# Nanobody variants against a phage gp6-like head-tail connector protein

The target was the phage gp6-like head-tail connector protein from Burkholderiaceae.

Target sequence: MSDLITLAQAKAQLRITDTDSDTELADLIMAASAIVVGYLKTEAAATYTAATVPAHIRTSVLLVLASLYEDREGANDPIGPAVQSLLMRDRDPALV

Starting nanobody, numbered sequentially: QLQLVESGGGLVQAGGSMRLSCAASGFLWPYHMGWHRQAPGKQRELVAKIVRGSMKYDDSVKGRFTISRDNTKNTVYLQMNSLKVEDTAVYYCAAKVHRDLSWTDYWGQGTQVTVSS

Structure prediction before any mutation:
């Protein structure tokens, strides 16, 4: 499984302009990508890259990233209603 | 199948060193990984964890233990130096994973570490 967003995209989402958080953001990018791919549970989702990922899935990864960024210990579910709506048609109905 | 497997435990003399490994199989990428320990008659307590690239340690092990993570193998390590008798415990690998719209903690079977004087 590859990262589905770039560091530049993550920084733009979070409005970060320096390099102080780059190591943490690299981990958050992996976490957000893994969470979305795991939620979709399709073979196609496991093969996406930052270059090939559909825009609505990329948006979902960015929303999950933002949620994780503000919730360091994982107290809240980063897949909220907006992300669920964005991903509804791509998720395998037999596995929901 | 989601599984955490610890290895590397055993018997060691006080002042010695030991390295524990924990392999996470079937996980895409666990959000947190870490080590807890449970001494006889005590509750399980946090030893060390890696969260978003940041390492955190219990005060009793700072400077002696080092946690590291190999993301390409989904493996976490605990290097234990200057071991003391009070470090004797069962050491458990832990992972925090988002699955099916919830956060879930997974635990390994544990590996015994015994420090003799």
């Amino acid at each position: 499984m590859s990262d589905l967003i770039t560091l530049a995209q993550a920084k733009a989402q979070l409005r970060i302009t320096d390099t102080d958080s780059d190591t943490e953001l690299a981990d958050l990018i992996m976490a957000a990508s893994a969470i979305v791919v795991g939620y979709l549970k399709t073979e196609a989702a496991a093969t996406y890259t930052a270059a090939t990922v559909p825009a609505h899935i990329r948006t979902s990864v960015l929303l999950v990233l933002a949620s994780l960024y503000e919730d360091r210990e994982g107290a809240n579910d980063p897949i909220g209603p907006a992300v669920q709506s964005l991903l509804m048609r791509d998720r395998d109905p037999a596995l929901v | 199948q989601l599984q955490l497997v610890e290895s590397g435990g055993g018997l060691v003399q006080a002042g010695g060193s030991m390295r524990l490994s924990c392999a996470a199989s079937g996980f895409l990428w666990p959000y947190h990984m870490g080590w807890h320990r449970q001494a006889p008659g005590k509750q399980r307590e946090l030893v060390a964890k890696i969260v978003r690239g940041s390492m955190k340690y219990d005060d009793s092990v700072k400077g002696r233990f080092t946690i590291s993570r190999d993301n390409t193998k989904n493996t976490v390590y605990l290097q234990m130096n200057s071991l003391k008798v009070e470090d004797t415990a069962v050491y458990y690998c832990a992972a925090k994973v988002h699955r099916d719209l919830s956060w879930t903690d997974y635990w390994g079977q544990g590996t015994q570490v015994t420090v003799s004087s």

Binding was never measured; all structures and outcomes here are computed predictions.

## Tyrosine in place of His98

Due to tyrosine in place of His98, the predicted interaction was reinforced. This CDR3 position still packed against target Ile35, Pro78 and Ile79 and hydrogen-bonded to Asp77, and now also packed against Asp77. The larger ring may have filled this mostly nonpolar patch better. The mutation was kept.

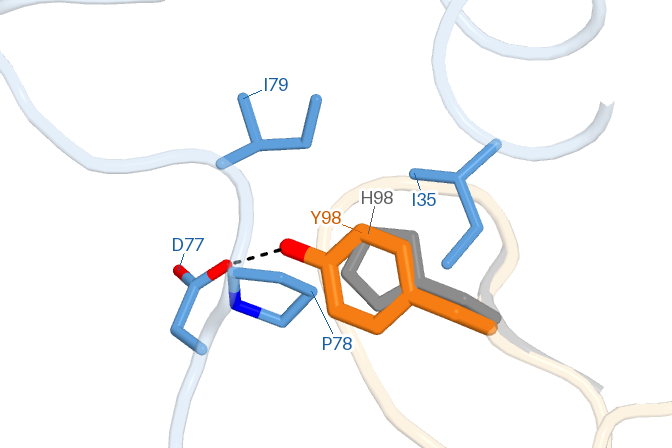
Tyrosine (orange) in place of His98 (gray), with target Ile35, Asp77, Pro78 and Ile79 (blue). Each close-up shows one of several predicted models, with close polar atoms joined by dashes; the description keeps to bonds found in a majority of the models.

## Tryptophan in place of Leu28, serine in place of Lys96

In the prediction, this candidate seemed to bind far less strongly than the best design so far. Binder Leu28 in CDR1 had touched target Met1, Ala34 and Val37, while Lys96 in CDR3 had hydrogen-bonded to the backbone of target Glu73 and Gly74. No reliable complex emerged, and neither mutation could be blamed alone.

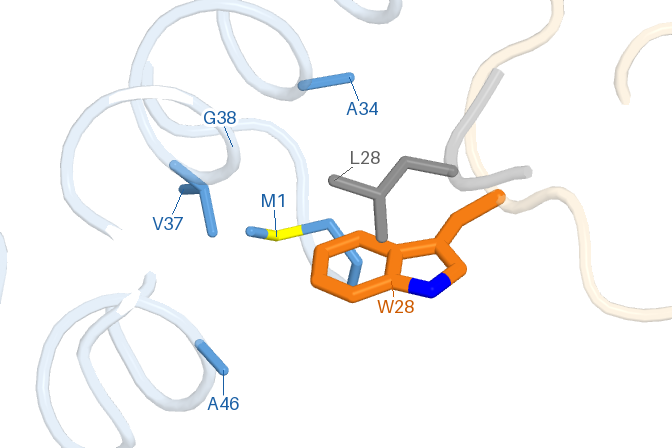
Tryptophan in place of Leu28, with target Met1, Ala34 and Val37.

## Tyrosine in place of Ser54, leucine in place of Lys96

Relative to the best design so far, this pair was predicted to bind far worse. Ser54 in CDR2 had only grazed target Arg72. Leucine cannot make lysine's side-chain hydrogen bonds, a possible cause, but the binder's placement was uncertain and tyrosine may have contributed.

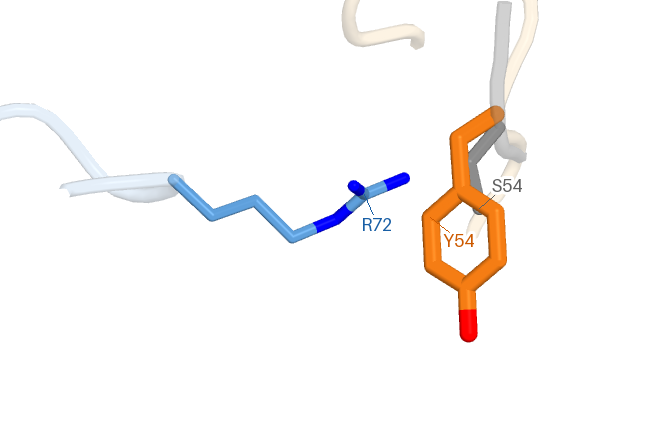
Tyrosine in place of Ser54, overlaid on the earlier pose, with target Arg72.

## Isoleucine in place of Tyr98

Due to isoleucine in place of Tyr98, the modelled interaction was severely undermined. The candidate could not be placed reliably. Isoleucine lacks tyrosine's ring and cannot replace its hydrogen bond to target Asp77, suggesting that hydrophobicity alone was insufficient.

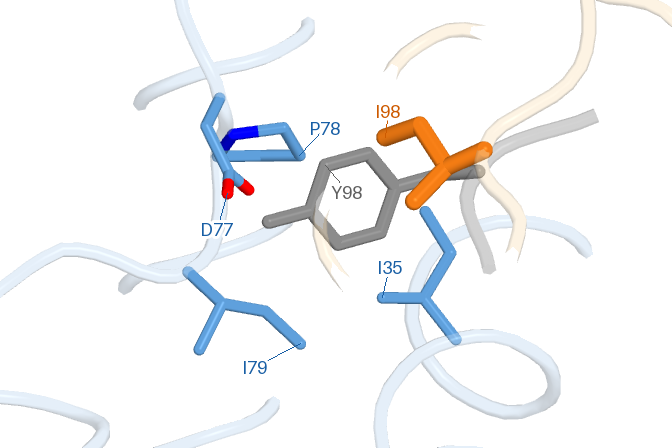
Isoleucine in place of Tyr98, with target Ile35, Asp77, Pro78 and Ile79.

## Aspartate in place of Lys56

As modelled, the aspartate variant seemed to bind more strongly than the best design so far. Lys56 in CDR2 had made no lasting contact, whereas aspartate formed a salt bridge with target Arg72. That attraction apparently outweighed the nearby negative charge of target Glu73. Binder Val51 also gained packing against Arg72. The mutation was carried forward.

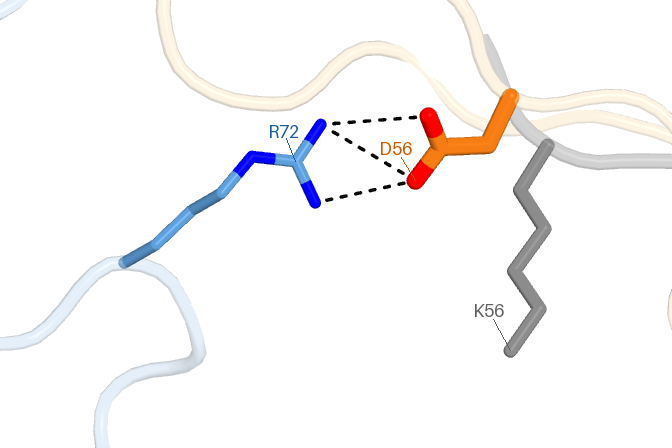
Aspartate in place of Lys56, with target Arg72.

## Tyrosine in place of Trp29

Relative to the best design so far, tyrosine in place of Trp29 was predicted to bind better. This CDR1 position stayed against target Met30 and Ala31 and added packing and a hydrogen bond with Asp27. These plausibly compensated for binder Gly53 losing its backbone hydrogen bond to Asp27. Tyrosine was retained.

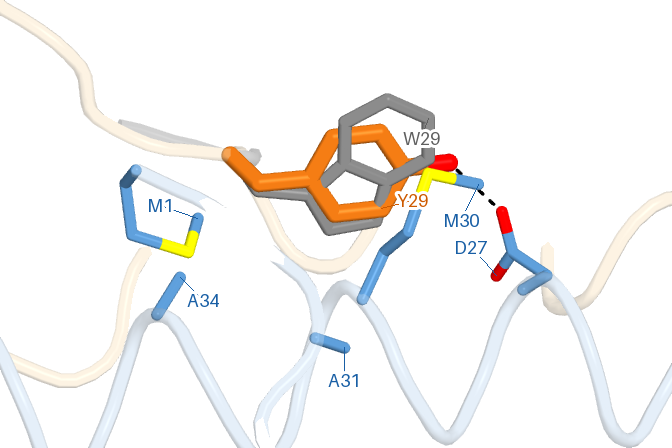
Tyrosine in place of Trp29, with target Asp27, Met30 and Ala31.

## Threonine in place of Leu28, alanine in place of Arg52

Due to these two mutations, the predicted interaction was greatly weakened. Arg52 in CDR2 had formed a salt bridge with target Glu24 and hydrogen bonds to the backbone of Leu68 and Tyr69; alanine kept only packing against the target's Leu28. Binder Thr28 merely brushed target Ala34, and binder Asp56 lost its salt bridge. Either mutation could have been responsible.

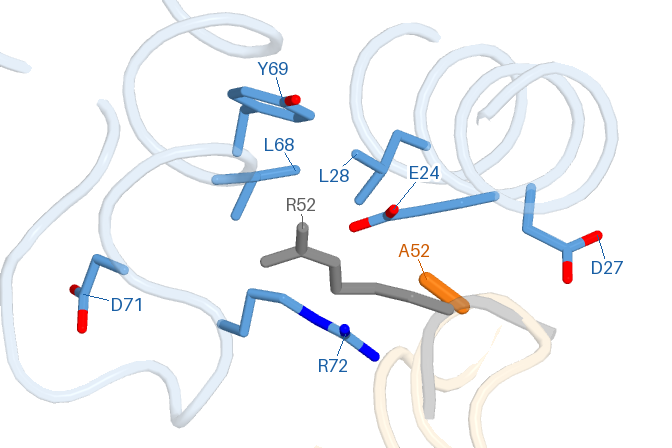
Alanine in place of Arg52, with target Glu24, Leu28, Leu68 and Tyr69.

## Isoleucine in place of Tyr98, alongside Tyr29 and Asp56

On this updated background, the isoleucine variant seemed in the model to bind far less strongly than the best design so far. Again no dependable arrangement emerged, suggesting that the gains elsewhere could not replace the ring's packing.

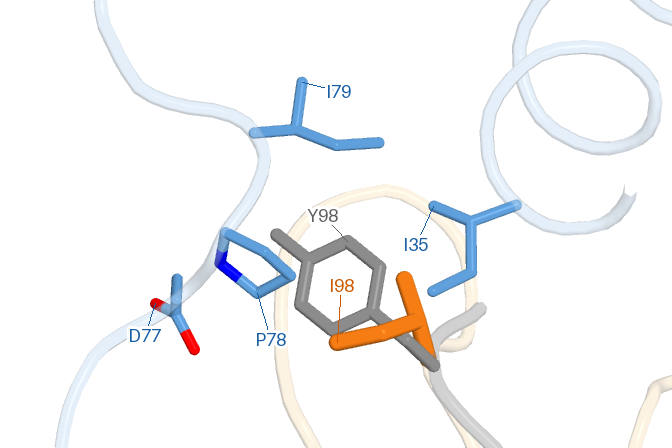
Isoleucine in place of Tyr98, with target Ile35, Asp77, Pro78 and Ile79.

## Proline in place of Tyr29

Relative to the best design so far, proline in place of Tyr29 was expected to bind far worse. It traded target Asp27, Met30 and Ala31 for Ala34 alone, and binder Leu28 lost its packing against Ala34 and Val37. Proline's constrained backbone may have reshaped CDR1.

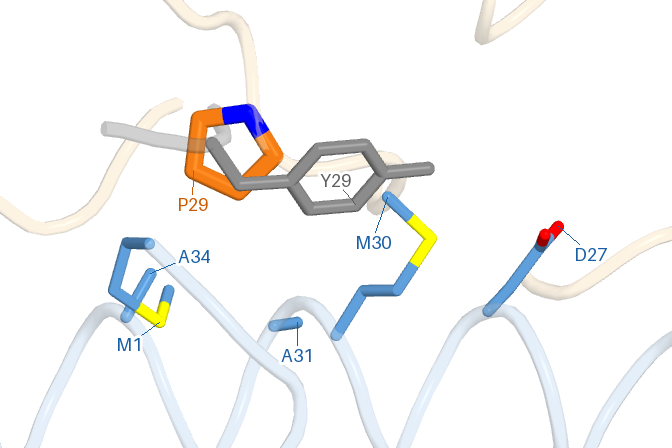
Proline in place of Tyr29, with target Asp27, Met30, Ala31 and Ala34.

## Tryptophan in place of His32, histidine in place of Lys96

Due to this pair, the computed interaction was reinforced. His96 preserved lysine's hydrogen bonds to the backbone of target Glu73 and Gly74, while Trp32 in CDR1, like its predecessor, scarcely reached Glu73. Binder Tyr31 and Trp103 gained packing against target Gly74 and Ala75, respectively, perhaps reflecting a closer fit around that loop. Neither mutation could be credited separately, and both were kept.

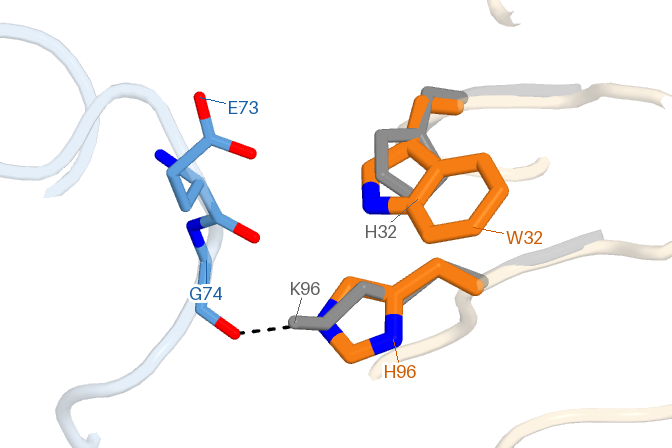
Histidine in place of Lys96 and tryptophan in place of His32, with target Glu73 and Gly74.

## Glutamine in place of Val51

In the prediction, the glutamine variant seemed to bind less strongly than the best design so far. This CDR2 residue still packed against target Arg72 and added a hydrogen bond to its backbone, but binder Tyr31 lost its own bond there. Binder Arg52 also came near Arg72, possibly adding repulsion.

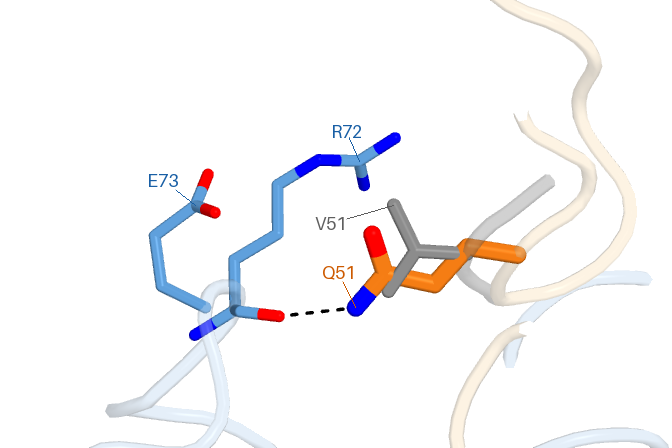
Glutamine in place of Val51, with target Arg72 and Glu73.

## Histidine in place of Leu101

Relative to the best design so far, histidine in place of Leu101 was predicted to bind about the same. This CDR3 position stayed against target Tyr39 and Ile79, reached Gln84, and added hydrogen bonds to Tyr39 and Asp77. The cost of stripping water from polar groups may have cancelled those gains. Leucine stayed.

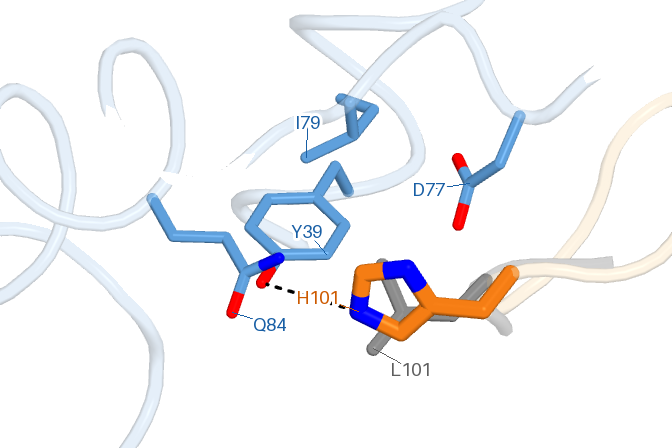
Histidine in place of Leu101, with target Tyr39, Asp77, Ile79 and Gln84.

## Phenylalanine in place of Val51

Due to phenylalanine in place of Val51, the modelled interaction was severely undermined. Packing against target Arg72 persisted, but that arginine lost its salt bridge with binder Asp56 and lay near binder Arg52. The bulky ring may have disturbed this arrangement of charges.

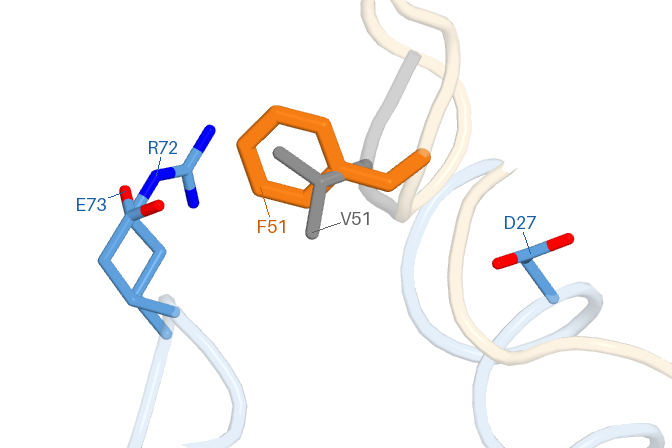
Phenylalanine in place of Val51, with target Asp27, Arg72 and Glu73.

## Tyrosine in place of Val51

As modelled, this candidate seemed to bind less strongly than the best design so far. Valine's packing against target Arg72 disappeared, as did binder Asp56's salt bridge. Tyrosine hydrogen-bonded to target Glu73, which perhaps made the setback smaller than with phenylalanine.

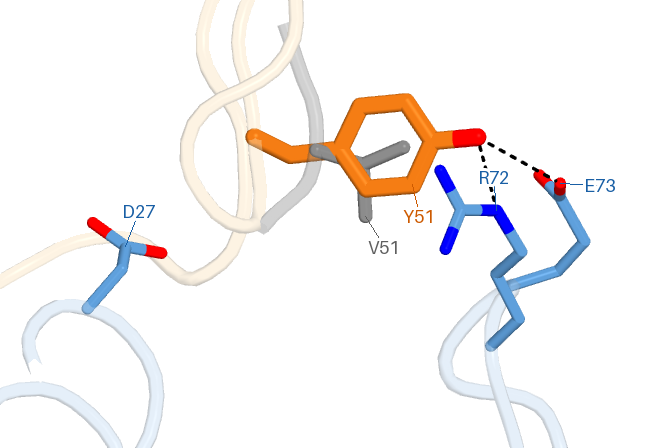
Tyrosine in place of Val51, with target Asp27, Arg72 and Glu73.

## Methionine in place of Arg52, isoleucine in place of His96

Relative to the best design so far, this pair was predicted to bind far worse. Methionine cannot form arginine's salt bridge with target Glu24, and neither new side chain can donate hydrogen bonds to the target's backbone. Those losses were plausible causes, although the complex was too uncertain to inspect.

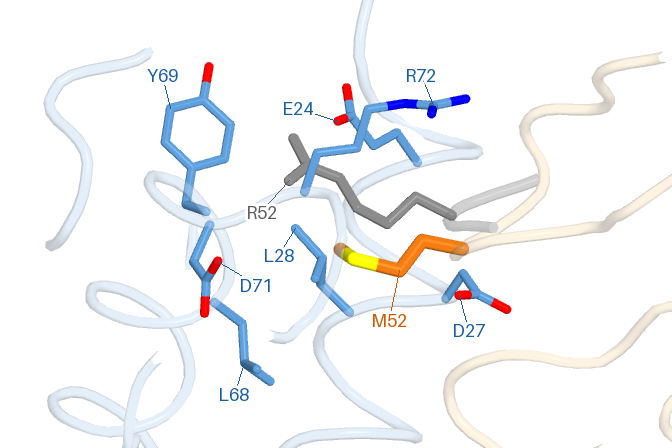
Methionine in place of Arg52, overlaid on the earlier pose, with target Glu24, Leu68 and Tyr69.

## Proline in place of Leu28

Due to proline in place of the binder's Leu28, the predicted interaction was undermined. Leucine had rested against target Ala34 and Val37, whereas proline only skimmed Ala34. It was probably too short to cover this nonpolar stretch of helix.

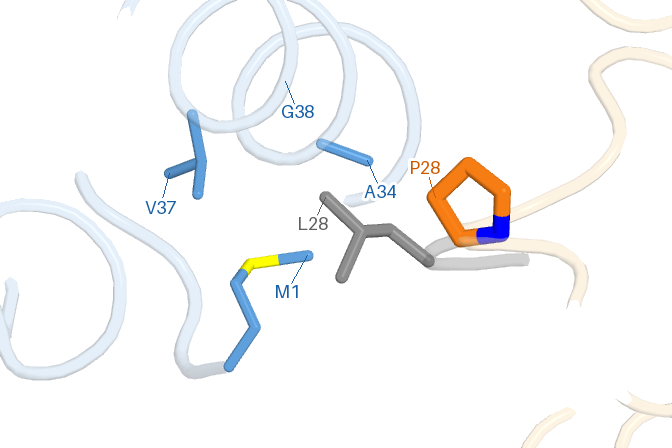
Proline in place of Leu28, with target Ala34 and Val37.

## The overall best design and what the target wants

The best design carried Tyr29, Trp32, Asp56, His96 and Tyr98. It was predicted to bind far better than the start, with a confidently modelled interface.

Final sequence: QLQLVESGGGLVQAGGSMRLSCAASGFLYPYWMGWHRQAPGKQRELVAKIVRGSMDYDDSVKGRFTISRDNTKNTVYLQMNSLKVEDTAVYYCAAHVYRDLSWTDYWGQGTQVTVSS

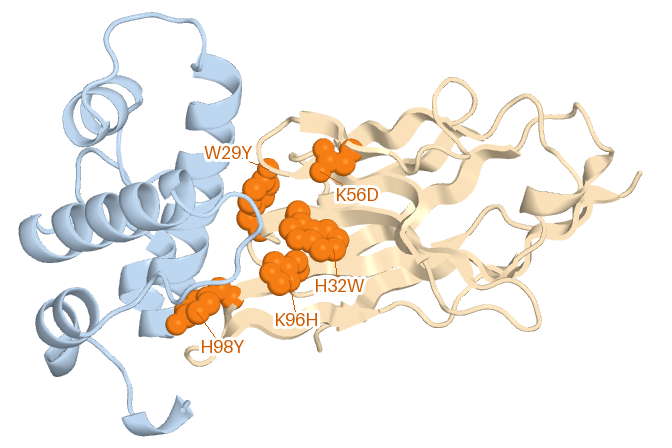
The final complex, with the target pale blue, the binder pale orange and side chains differing from the start as orange spheres.

Along the target helix from Asp27 to Val37, the predictions favored leucine at binder position 28 and a hydrogen-bonding aromatic, tyrosine, at 29. Around target Glu24 and Arg72, they favored complementary charges, Arg52 and Asp56, beside a compact Val51.

Against the target loop from Glu73 to Ile79, they favored tyrosine at binder position 98 and a hydrogen-bond donor at 96, best as histidine paired with Trp32. Position 101 accepted leucine or histidine. Binder Tyr31 and Trp103 supplied packing and hydrogen bonds to the target's backbone, and Lys49 and Asp100 formed salt bridges with target Glu73 and Lys41, but none was varied.

The predictions argued against proline at 28 or 29, larger side chains at 51 and isoleucine at 98. Candidates that gave up Arg52, or put serine or an aliphatic residue at 96, also fared poorly, although each carried a second mutation.